# Designing a minibinder for FabZ

The target is 3-hydroxyacyl-[acyl-carrier-protein] dehydratase FabZ from Planctomycetota.

Target sequence: MKSLTQEQIKEQIPHRDPFLWLDEVVEMNETSIHAKKLITDDLDVFRGHYPNFPILPGVLQCEAAFQAGAVLIAQILETGTGEVPVVTRLNNVQFRKMVRPGDTLDIEVELTEQLSNAFFLKGKVSVSGKVTVRLEFACSAANPSA

Starting binder sequence: GQREFINALPEEDRDYLREVYEVSKDNEGALFYYAMEYVYLTIASNFESLYRESGFSRGTFRSYVEELRSLFENDRQEELAALFEDVFEEER

Modelled complex:
């Protein structure tokens, strides 16, 4: 098992502020990753979602799972080819709780299958031990310049 | 109607939508967003499972989903809020 700081995450995936949704990787292995993101009240999204009523859009919980999946897949690609995982399908999304400033996301993603350059993953996001979203998604490795 | 449709959703889905209502009932825009997010993400990605558990024919289930989508596409925030109030205010 290994952990990553945010700087090490940036070495693995291209996402940057204000669209980097992982603070750290607590632990990961060849098939699973557990990452965290503190949802602070000064995130840019809350200026519009909603003024004086900040609630994290559910799609950004999913984005955090996608980015965790991208970190995991990056370990498998292990190349400097410029390939990055791109989400190609989203399945079985089940929202369970809303997320607010002060919440810390626990983002857990597992690689369930790989077929050539297609990756299939399950994700679970939790706050204080309570599931906020479950989802399944697929990624393909792609070169952004192609 | 739509009350019966929402009541046919799984308990965990109704629990989530109840929280959406309780948190967002004084902000129709927020309520509208989360309801629509559920339709476009959860229902769209779980359509077959939800339809089979619902007790409706596939065509009827689809028709209910399309009615909800129409509310979003036509920005019918007050109608959506009234539906959620009708469903969830009586369940407290």
């Amino acid at each position: 098992m290994k952990s990553l700081t945010q700087e090490q995450i940036k070495e693995q995936i291209p996402h940057r502020d204000p669209f980097l949704w992982l603070d750290e990787v607590v632990e990961m292995n060849e098939t699973s990753i557990h990452a965290k993101k503190l949802i602070t009240d000064d995130l840019d999204v809350f200026r519009g979602h909603y003024p004086n009523f900040p609630i994290l859009p559910g799609v950004l919980q999913c984005e955090a799972a996608f980015q965790a999946g991208a970190v995991l897949i990056a370990q498998i690609l292990e190349t400097g080819t410029g390939e990055v995982p791109v989400v190609t399908r989203l399945n079985n999304v089940q929202f369970r709780k809303m997320v607010r400033p002060g919440d810390t996301l626990d983002i857990e993603v597992e690689l369930t299958e790989q077929l050539s350059n297609a990756f299939f993953l399950k994700g679970k996001v939790s706050v204080s031990g309570k599931v906020t979203v479950r989802l399944e998604f697929a990624c393909s490795a792609a070169n952004p310049s192609a | 109607g739509q009350r019966e449709f929402i009541n046919a959703l799984p308990e965990e889905d109704r629990d989530y939508l109840r929280e959406v209502y309780e948190v967002s009932k004084d902000n129709e825009g927020a309520l509208f967003y989360y309801a629509m997010e559920y339709v476009y993400l959860t229902i769209a990605s779980n359509f077959e499972s939800l339809y089979r558990e619902s007790g409706f024919s596939r065509g009827t289930f689809r028709s209910y989903v399309e009615e909800l989508r129409s509310l979003f596409e036509n920005d019918r925030q007050e109608e959506l809020a009234a539906l959620f109030e009708d469903v969830f205010e009586e369940e407290r």

Every structure and outcome here is a computed prediction, untested by experiment.

## 1. Val23→Glu and Leu41→Phe

Q: In the starting binder, our first reference, Val23 rests against target Met98 and Leu41 against target Phe95. Does the Val23→Glu, Leu41→Phe variant bind more tightly in the model?

A: No, less tightly, so the reference stays. Glu23 adds a salt bridge to target Arg100, and Phe41 reaches target Val59 and Leu90. The added contacts do not explain the decline, and neither swap can be singled out.

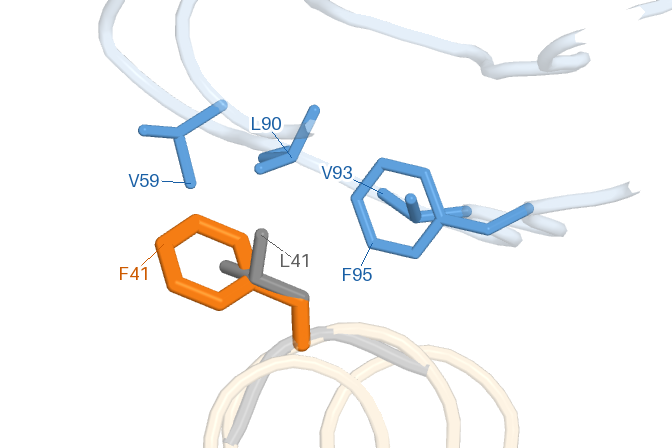
Leu41→Phe, with the old side chain gray, the new one orange, and target Val59, Leu90, Val93 and Phe95 blue. These views use one predicted model apiece and draw its polar contacts as dashes; the text follows the consensus of the predictions, so the two can differ.

## 2. Tyr34→Phe and Ser63→Gly

Q: Binder Tyr34 touches target His49, Ile55 and Met98 and hydrogen-bonds to the Leu56 backbone; binder Ser63 has no lasting target contact. Is predicted binding improved by Tyr34→Phe with Ser63→Gly?

A: It appears so, and this variant becomes the reference. Phe34 loses the hydrogen bond but keeps the other contacts and adds target Pro57. This largely nonpolar pocket may prefer a ring without a hydroxyl, though Gly63 could also contribute.

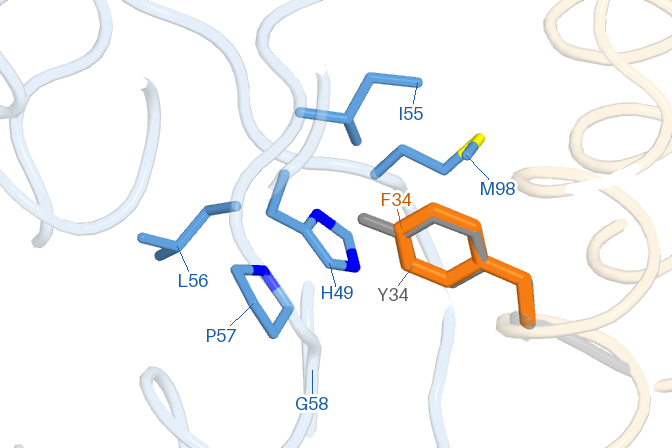
Tyr34→Phe among target His49, Ile55, Leu56, Pro57 and Met98.

## 3. Phe34→Trp

Q: Binder Phe34 now sits among target His49, Ile55, Pro57 and Met98. What is the expected effect of Phe34→Trp?

A: It is expected to diminish binding greatly, so Phe34 stays. The model cannot place this variant reliably on the target. Tryptophan's double ring is probably too large for a pocket that accepts phenylalanine or tyrosine.

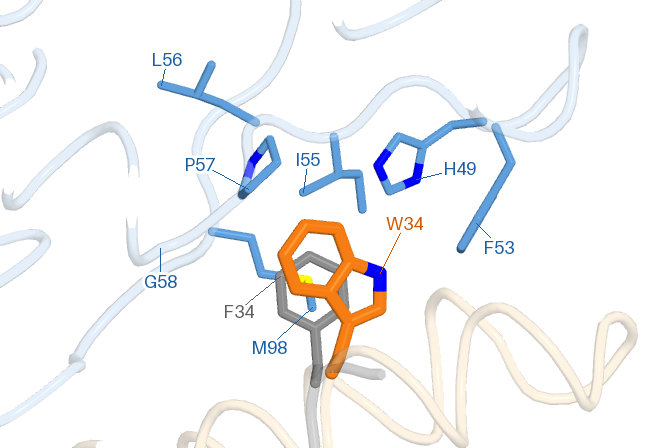
Phe34→Trp among target His49, Phe53, Ile55, Pro57 and Met98.

## 4. Glu53→Asn

Q: Binder Glu53, on helix 3, has no regular partner on the target. Is the Glu53→Asn variant predicted to bind more tightly than the reference?

A: No, about as tightly, and the reference keeps Glu53. Asn53 finds no partner either, which is probably why removing the charge matters little.

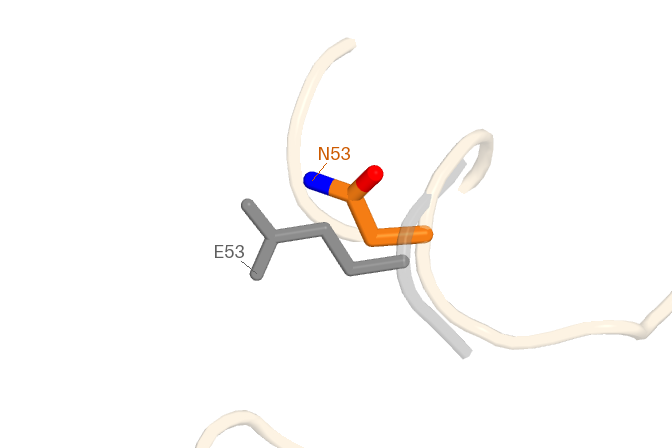
Glu53→Asn, with no target residue near enough to draw.

## 5. Val23→Trp and Tyr33→Asp

Q: In the reference, Val23 touches target Met98 and Arg100, and Tyr33 lies against target His49 and Pro57. Is the binder improved by Val23→Trp with Tyr33→Asp?

A: It appears not; predicted binding worsens sharply, and both swaps are dropped. No convincing complex forms in the model. Tryptophan may crowd target Met98, while aspartate replaces a broad packing surface with a short, charged group. Either could be responsible.

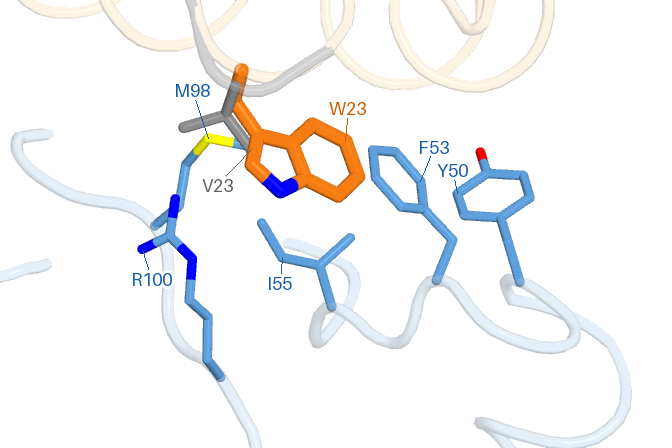
Val23→Trp near target Phe53, Ile55, Met98 and Arg100.

## 6. Asp13→Trp and Val23→Tyr

Q: Binder Asp13 forms a salt bridge with target Arg96, and binder Val23 meets target Met98 and Arg100. What should we expect from Asp13→Trp with Val23→Tyr?

A: Much weaker predicted binding, so the reference stands. The variant's position on the target is uncertain. Tryptophan cannot replace the salt bridge, and a ring at binder position 23 may again be too bulky, but the two effects cannot be separated.

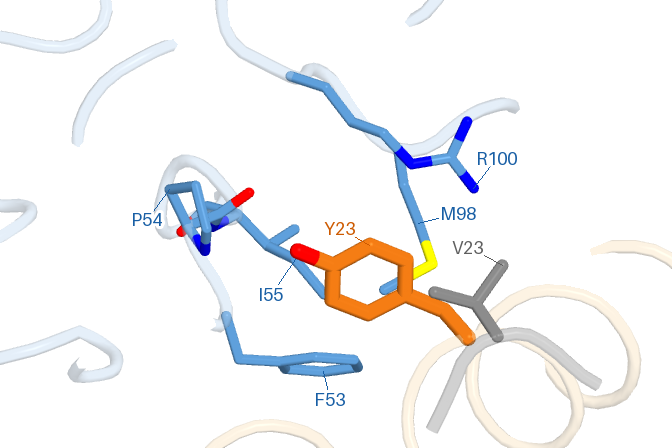
Val23→Tyr, overlaid on the reference pose, near target Phe53, Ile55, Met98 and Arg100.

## 7. Ser45→His

Q: Binder Ser45 touches target Asn91 and hydrogen-bonds to the backbone of target Asn92 and Val93. Does the Ser45→His variant bind more tightly in the model?

A: No, far less tightly, and the swap is discarded. No dependable binding arrangement emerges. Serine sits close to the target's main chain, where a histidine ring probably cannot fit or reproduce the hydroxyl's bonds.

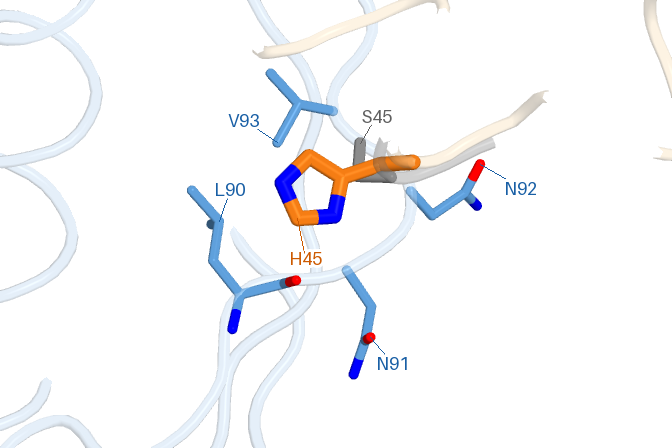
Ser45→His beside target Leu90, Asn91, Asn92 and Val93.

## 8. Ser45→Thr

Q: Binder Ser45 still lies along target Asn91, Asn92 and Val93. Is predicted binding improved by Ser45→Thr?

A: It appears so, and Thr45 joins the reference. It makes the same contacts as serine, so these alone do not explain the gain. Unlike histidine, threonine is small and keeps the hydroxyl; its extra methyl may steady that group or fill a little space.

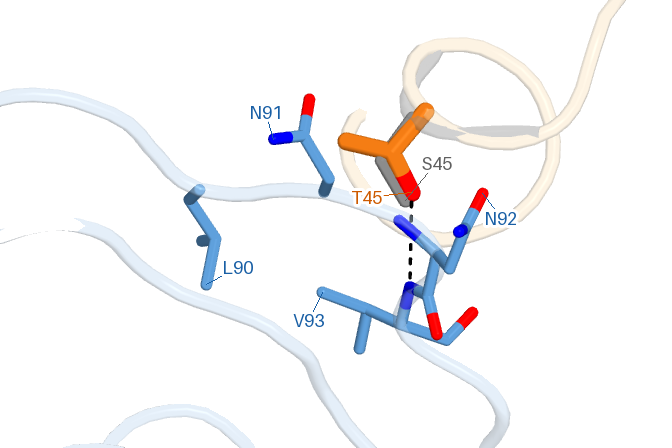
Ser45→Thr beside target Leo90, Asn91, Asn92 and Val93.

## 9. Asn27→His and Gly29→Pro

Q: Asn27, in a binder loop, leans on target Phe53, and binder Gly29 grazes target Tyr50. What is the expected effect of Asn27→His with Gly29→Pro?

A: They are expected to enhance binding, and both enter the reference. His27 meets both target rings, Pro29 still only grazes Tyr50, and binder Val23 loses contact with target Arg100. Histidine's flat ring may suit this aromatic patch, and proline may stiffen the start of helix 3; either could account for the gain.

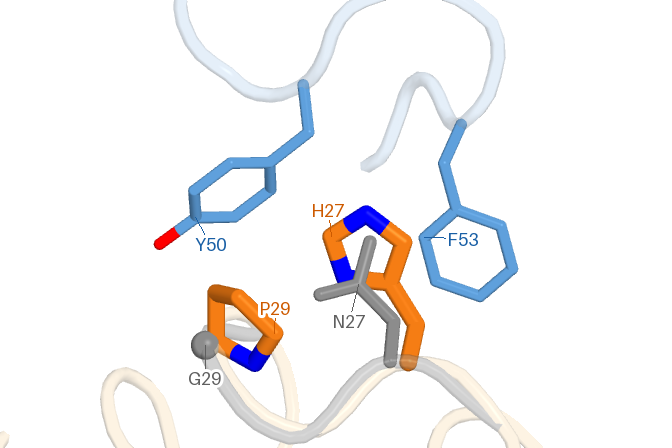
Asn27→His and Gly29→Pro beside target Tyr50 and Phe53.

## 10. Tyr16→Arg

Q: Binder Tyr16 lies across target Phe95, Arg96 and Lys97. Is the Tyr16→Arg variant predicted to bind more tightly than the reference?

A: No, far less tightly, so Tyr16 stays. The model finds no trustworthy fit. The swap removes an aromatic ring and brings positive charge toward target Arg96 and Lys97, so lost packing and repulsion are both plausible causes.

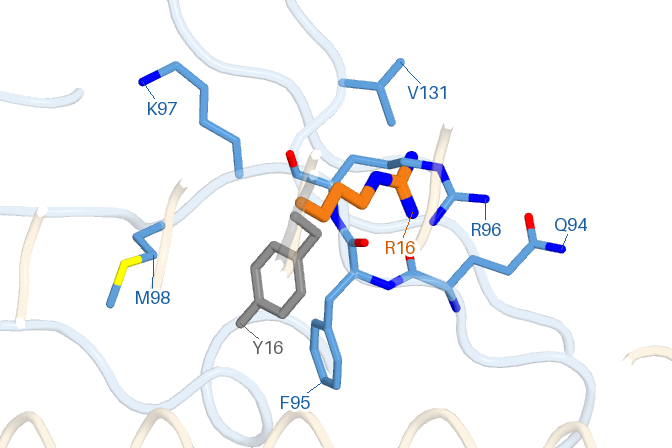
Tyr16→Arg, overlaid on the reference pose, near target Phe95, Arg96, Lys97 and Met98.

## 11. Val23→Glu and Ser24→Ile

Q: Binder Val23 contacts target Met98, while binder Ser24 just brushes target Phe53, Ile55 and Met98. Is the binder improved by Val23→Glu with Ser24→Ile?

A: It appears not; predicted binding falls steeply, and neither swap is kept. The modelled complex is unreliable. Glu23 still allows docking in variant 1, which hints that isoleucine crowds a tight spot, although other differences between those variants leave this uncertain.

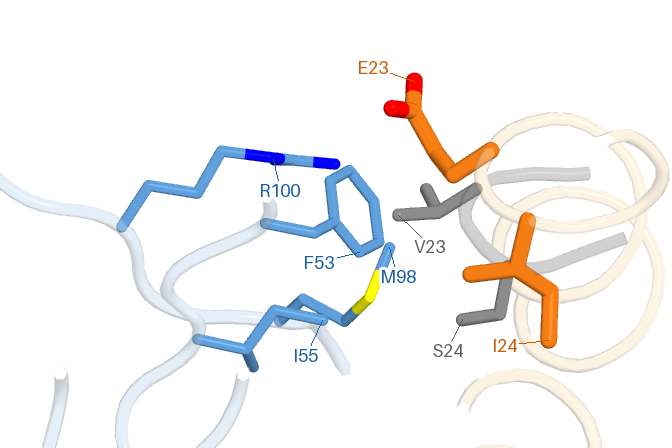
Val23→Glu and Ser24→Ile near target Phe53, Ile55, Met98 and Arg100.

## 12. Glu12→Trp and Glu19→Tyr

Q: Binder Glu12 forms a salt bridge with target Arg96. Binder Glu19 touches target Lys97 and Met98, hydrogen-bonding to the latter's backbone. How should Glu12→Trp with Glu19→Tyr affect binding?

A: They are expected to diminish it greatly, so both glutamates stay. Trp12 only skims target Lys97 and Thr132, and Tyr19 scarcely reaches target Arg100. Elsewhere on the binder, Asp13 loses its salt bridge, and Tyr16 and Phe34 lose some packing. This basic stretch of the target seems to favor acids over large rings.

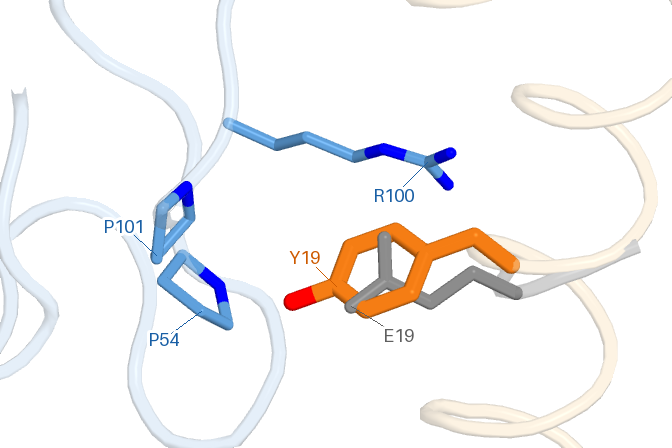
Glu19→Tyr, with the reference overlaid on the new pose, near target Pro54, Arg100 and Pro101.

## 13. Pro29→Trp and Ala30→Phe

Q: Binder Pro29 brushes target Tyr50, and binder Ala30 nestles against target Tyr50 and Phe53. Does the Pro29→Trp, Ala30→Phe variant bind more tightly in the model?

A: No, far less tightly, and the reference holds. Both new rings meet target Tyr50, but target Phe53 loses binder position 30 and picks up Val23. Binder His27 leaves target Tyr50, Tyr33 leaves target Pro57, and Glu19 loses its hydrogen bond to target Met98. The added bulk probably shifts the binder out of its seat.

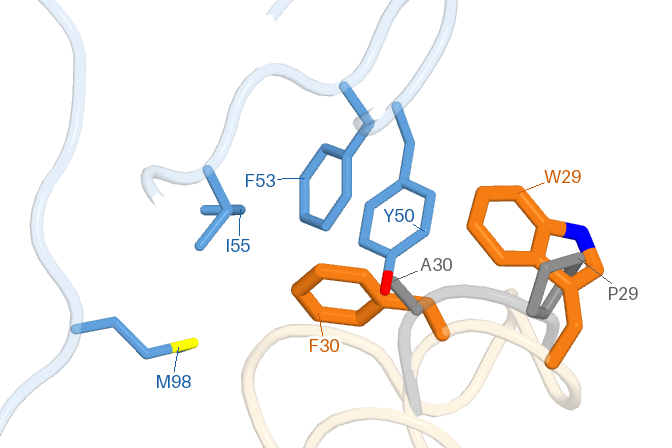
Ala30→Phe and Pro29→Trp near target Tyr50, Phe53, Ile55 and Met98.

## 14. Tyr16→Glu and His27→Ala

Q: Binder Tyr16 covers target Phe95, Arg96 and Lys97, and binder His27 meets target Tyr50 and Phe53. Is the binder improved by Tyr16→Glu with His27→Ala?

A: It appears not; computed binding is much worse, so both swaps are set aside. The model settles on no clear placement. Each swap removes a ring from the interface, and any attraction between glutamate and the basic target residues apparently fails to compensate.

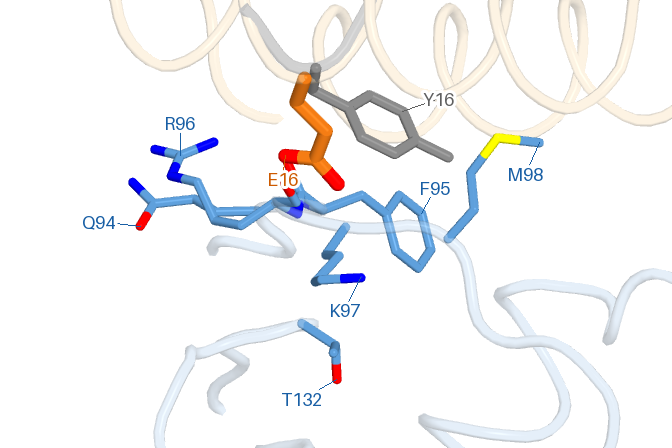
Tyr16→Glu, overlaid on the reference pose, near target Phe95, Arg96, Lys97 and Met98.

## 15. Tyr16→Ile and Glu37→Lys

Q: Binder Tyr16 spans target Phe95 to Lys97. Binder Glu37 also touches Phe95 and hydrogen-bonds to the backbone of target Gly58 and Val59. What is the expected effect of Tyr16→Ile with Glu37→Lys?

A: Binding is expected to drop sharply, leaving the reference unchanged. Where the variant would sit is unclear. Glutamate can accept hydrogen bonds from backbone NH groups, which lysine's side chain cannot, and isoleucine lacks tyrosine's flat face. Both losses may matter.

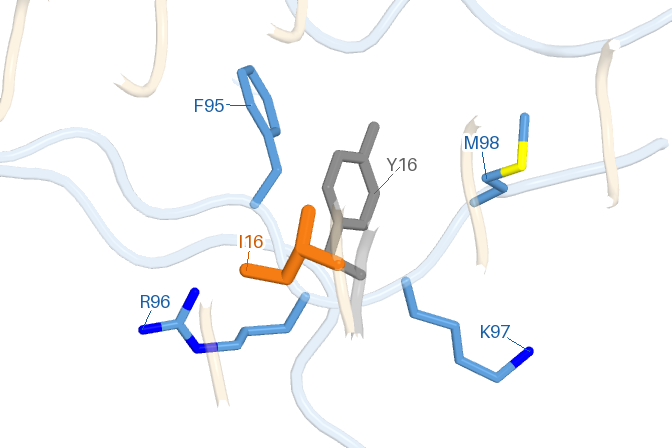
Tyr16→Ile, overlaid on the reference pose, near target Phe95, Arg96, Lys97 and Met98.

## 16. Pro29→Ile and Asn46→Arg

Q: Binder Pro29 lightly touches target Tyr50; binder Asn46 contacts target Asn92 and hydrogen-bonds to the Val93 backbone. Is the Pro29→Ile, Asn46→Arg variant predicted to bind more tightly?

A: No, less tightly, so neither swap carries forward. Ile29 presses on target Tyr50, binder Thr45 gains packing with target Val93, and Arg46 touches target Asn92 and Gln94. However, Arg46 loses the hydrogen bond and sits near the like charge of target Arg96. These costs, or the loss of proline's rigidity, may outweigh the extra packing.

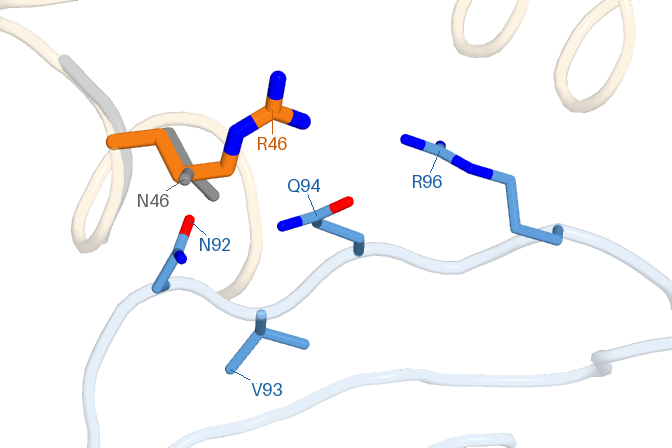
Asn46→Arg near target Asn92, Val93, Gln94 and Arg96.

## 17. Tyr33→Met and Leu41→Arg

Q: Binder Tyr33 rests on target His49 and Pro57, and binder Leu41 on target Val93 and Phe95. Is the binder improved by Tyr33→Met with Leu41→Arg?

A: It appears not; predicted binding worsens greatly, and the reference remains. No credible docking emerges. Arginine probably pays a price for bringing charge onto a nonpolar patch, and flexible methionine may be a poor substitute for the ring.

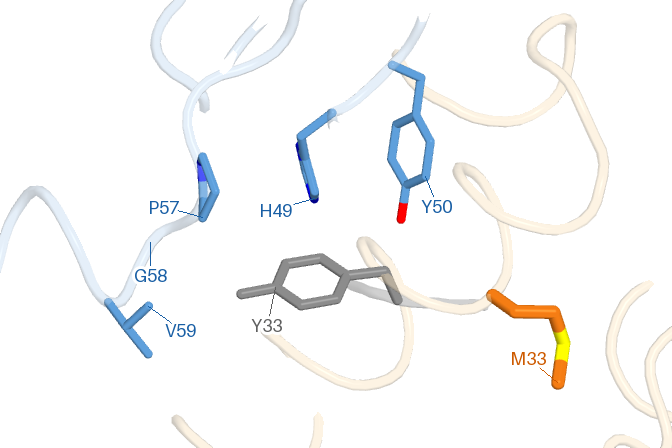
Tyr33→Met, overlaid on the reference pose, near target His49, Tyr50 and Pro57.

## 18. His27→Asn and Thr42→Val

Q: Binder His27 contacts target Tyr50 and Phe53, and binder Thr42 hydrogen-bonds to the backbone of target Val93. What should we expect from His27→Asn with Thr42→Val?

A: A large loss of predicted binding, so both swaps are dropped. The model cannot seat the variant with any certainty. Valine resembles threonine in shape but lacks its hydroxyl. Since earlier references dock with Asn27, the missing hydrogen bond is the likelier cause, though Thr42→Val is never tested alone.

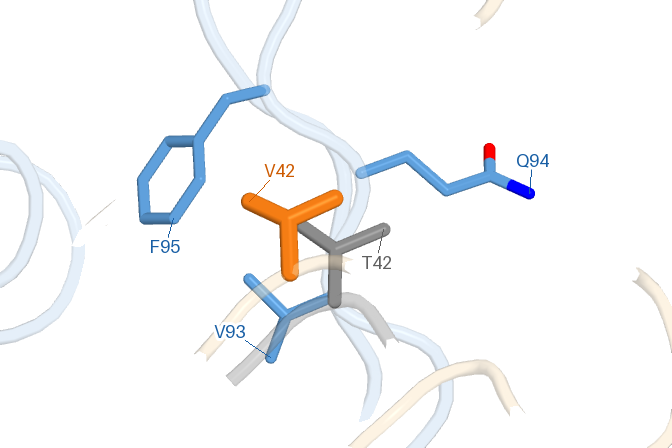
Thr42→Val, overlaid on the reference pose, beside target Val93, Gln94 and Phe95.

## What this target wants from a binder

The best design carries Asn27→His, Gly29→Pro, Tyr34→Phe, Ser45→Thr and Ser63→Gly, and is predicted to bind far better than the start.

Final sequence: GQREFINALPEEDRDYLREVYEVSKDHEPALFYFAMEYVYLTIATNFESLYRESGFSRGTFRGYVEELRSLFENDRQEELAALFEDVFEEER

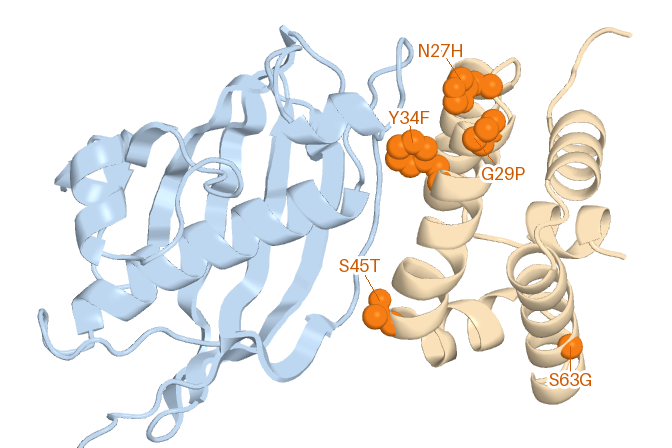
The final complex, with the target pale blue, the binder pale orange, and side chains that differ from the start as orange spheres.

The predictions favor a binder that hydrogen-bonds to the target's exposed backbone. Compact polar residues, binder Thr42, Thr45 and Asn46, serve the stretch at target Asn92 and Val93. Binder Glu37 does the same for target Gly58 and Val59, and Glu19 for target Met98.

Around these bonds, they favor closely sized packing. The binder's Phe34 and Tyr33 fit by target His49 and Pro57, its His27 and small Ala30 by target Tyr50 and Phe53, its Val20 and Val23 by target Met98, and its Tyr16 and Leu41 by target Phe95. Acidic Glu12 and Asp13 on the binder complement target Arg96.

Single swaps argue against tryptophan at binder position 34, histidine at 45 and arginine at 16. With less certainty, paired swaps argue against added bulk at 23, 24 or 30, positive charge at 37, 41 or 46, large rings replacing the acids at 12, 13 or 19, and losing the ring at 33 or the hydroxyl at 42.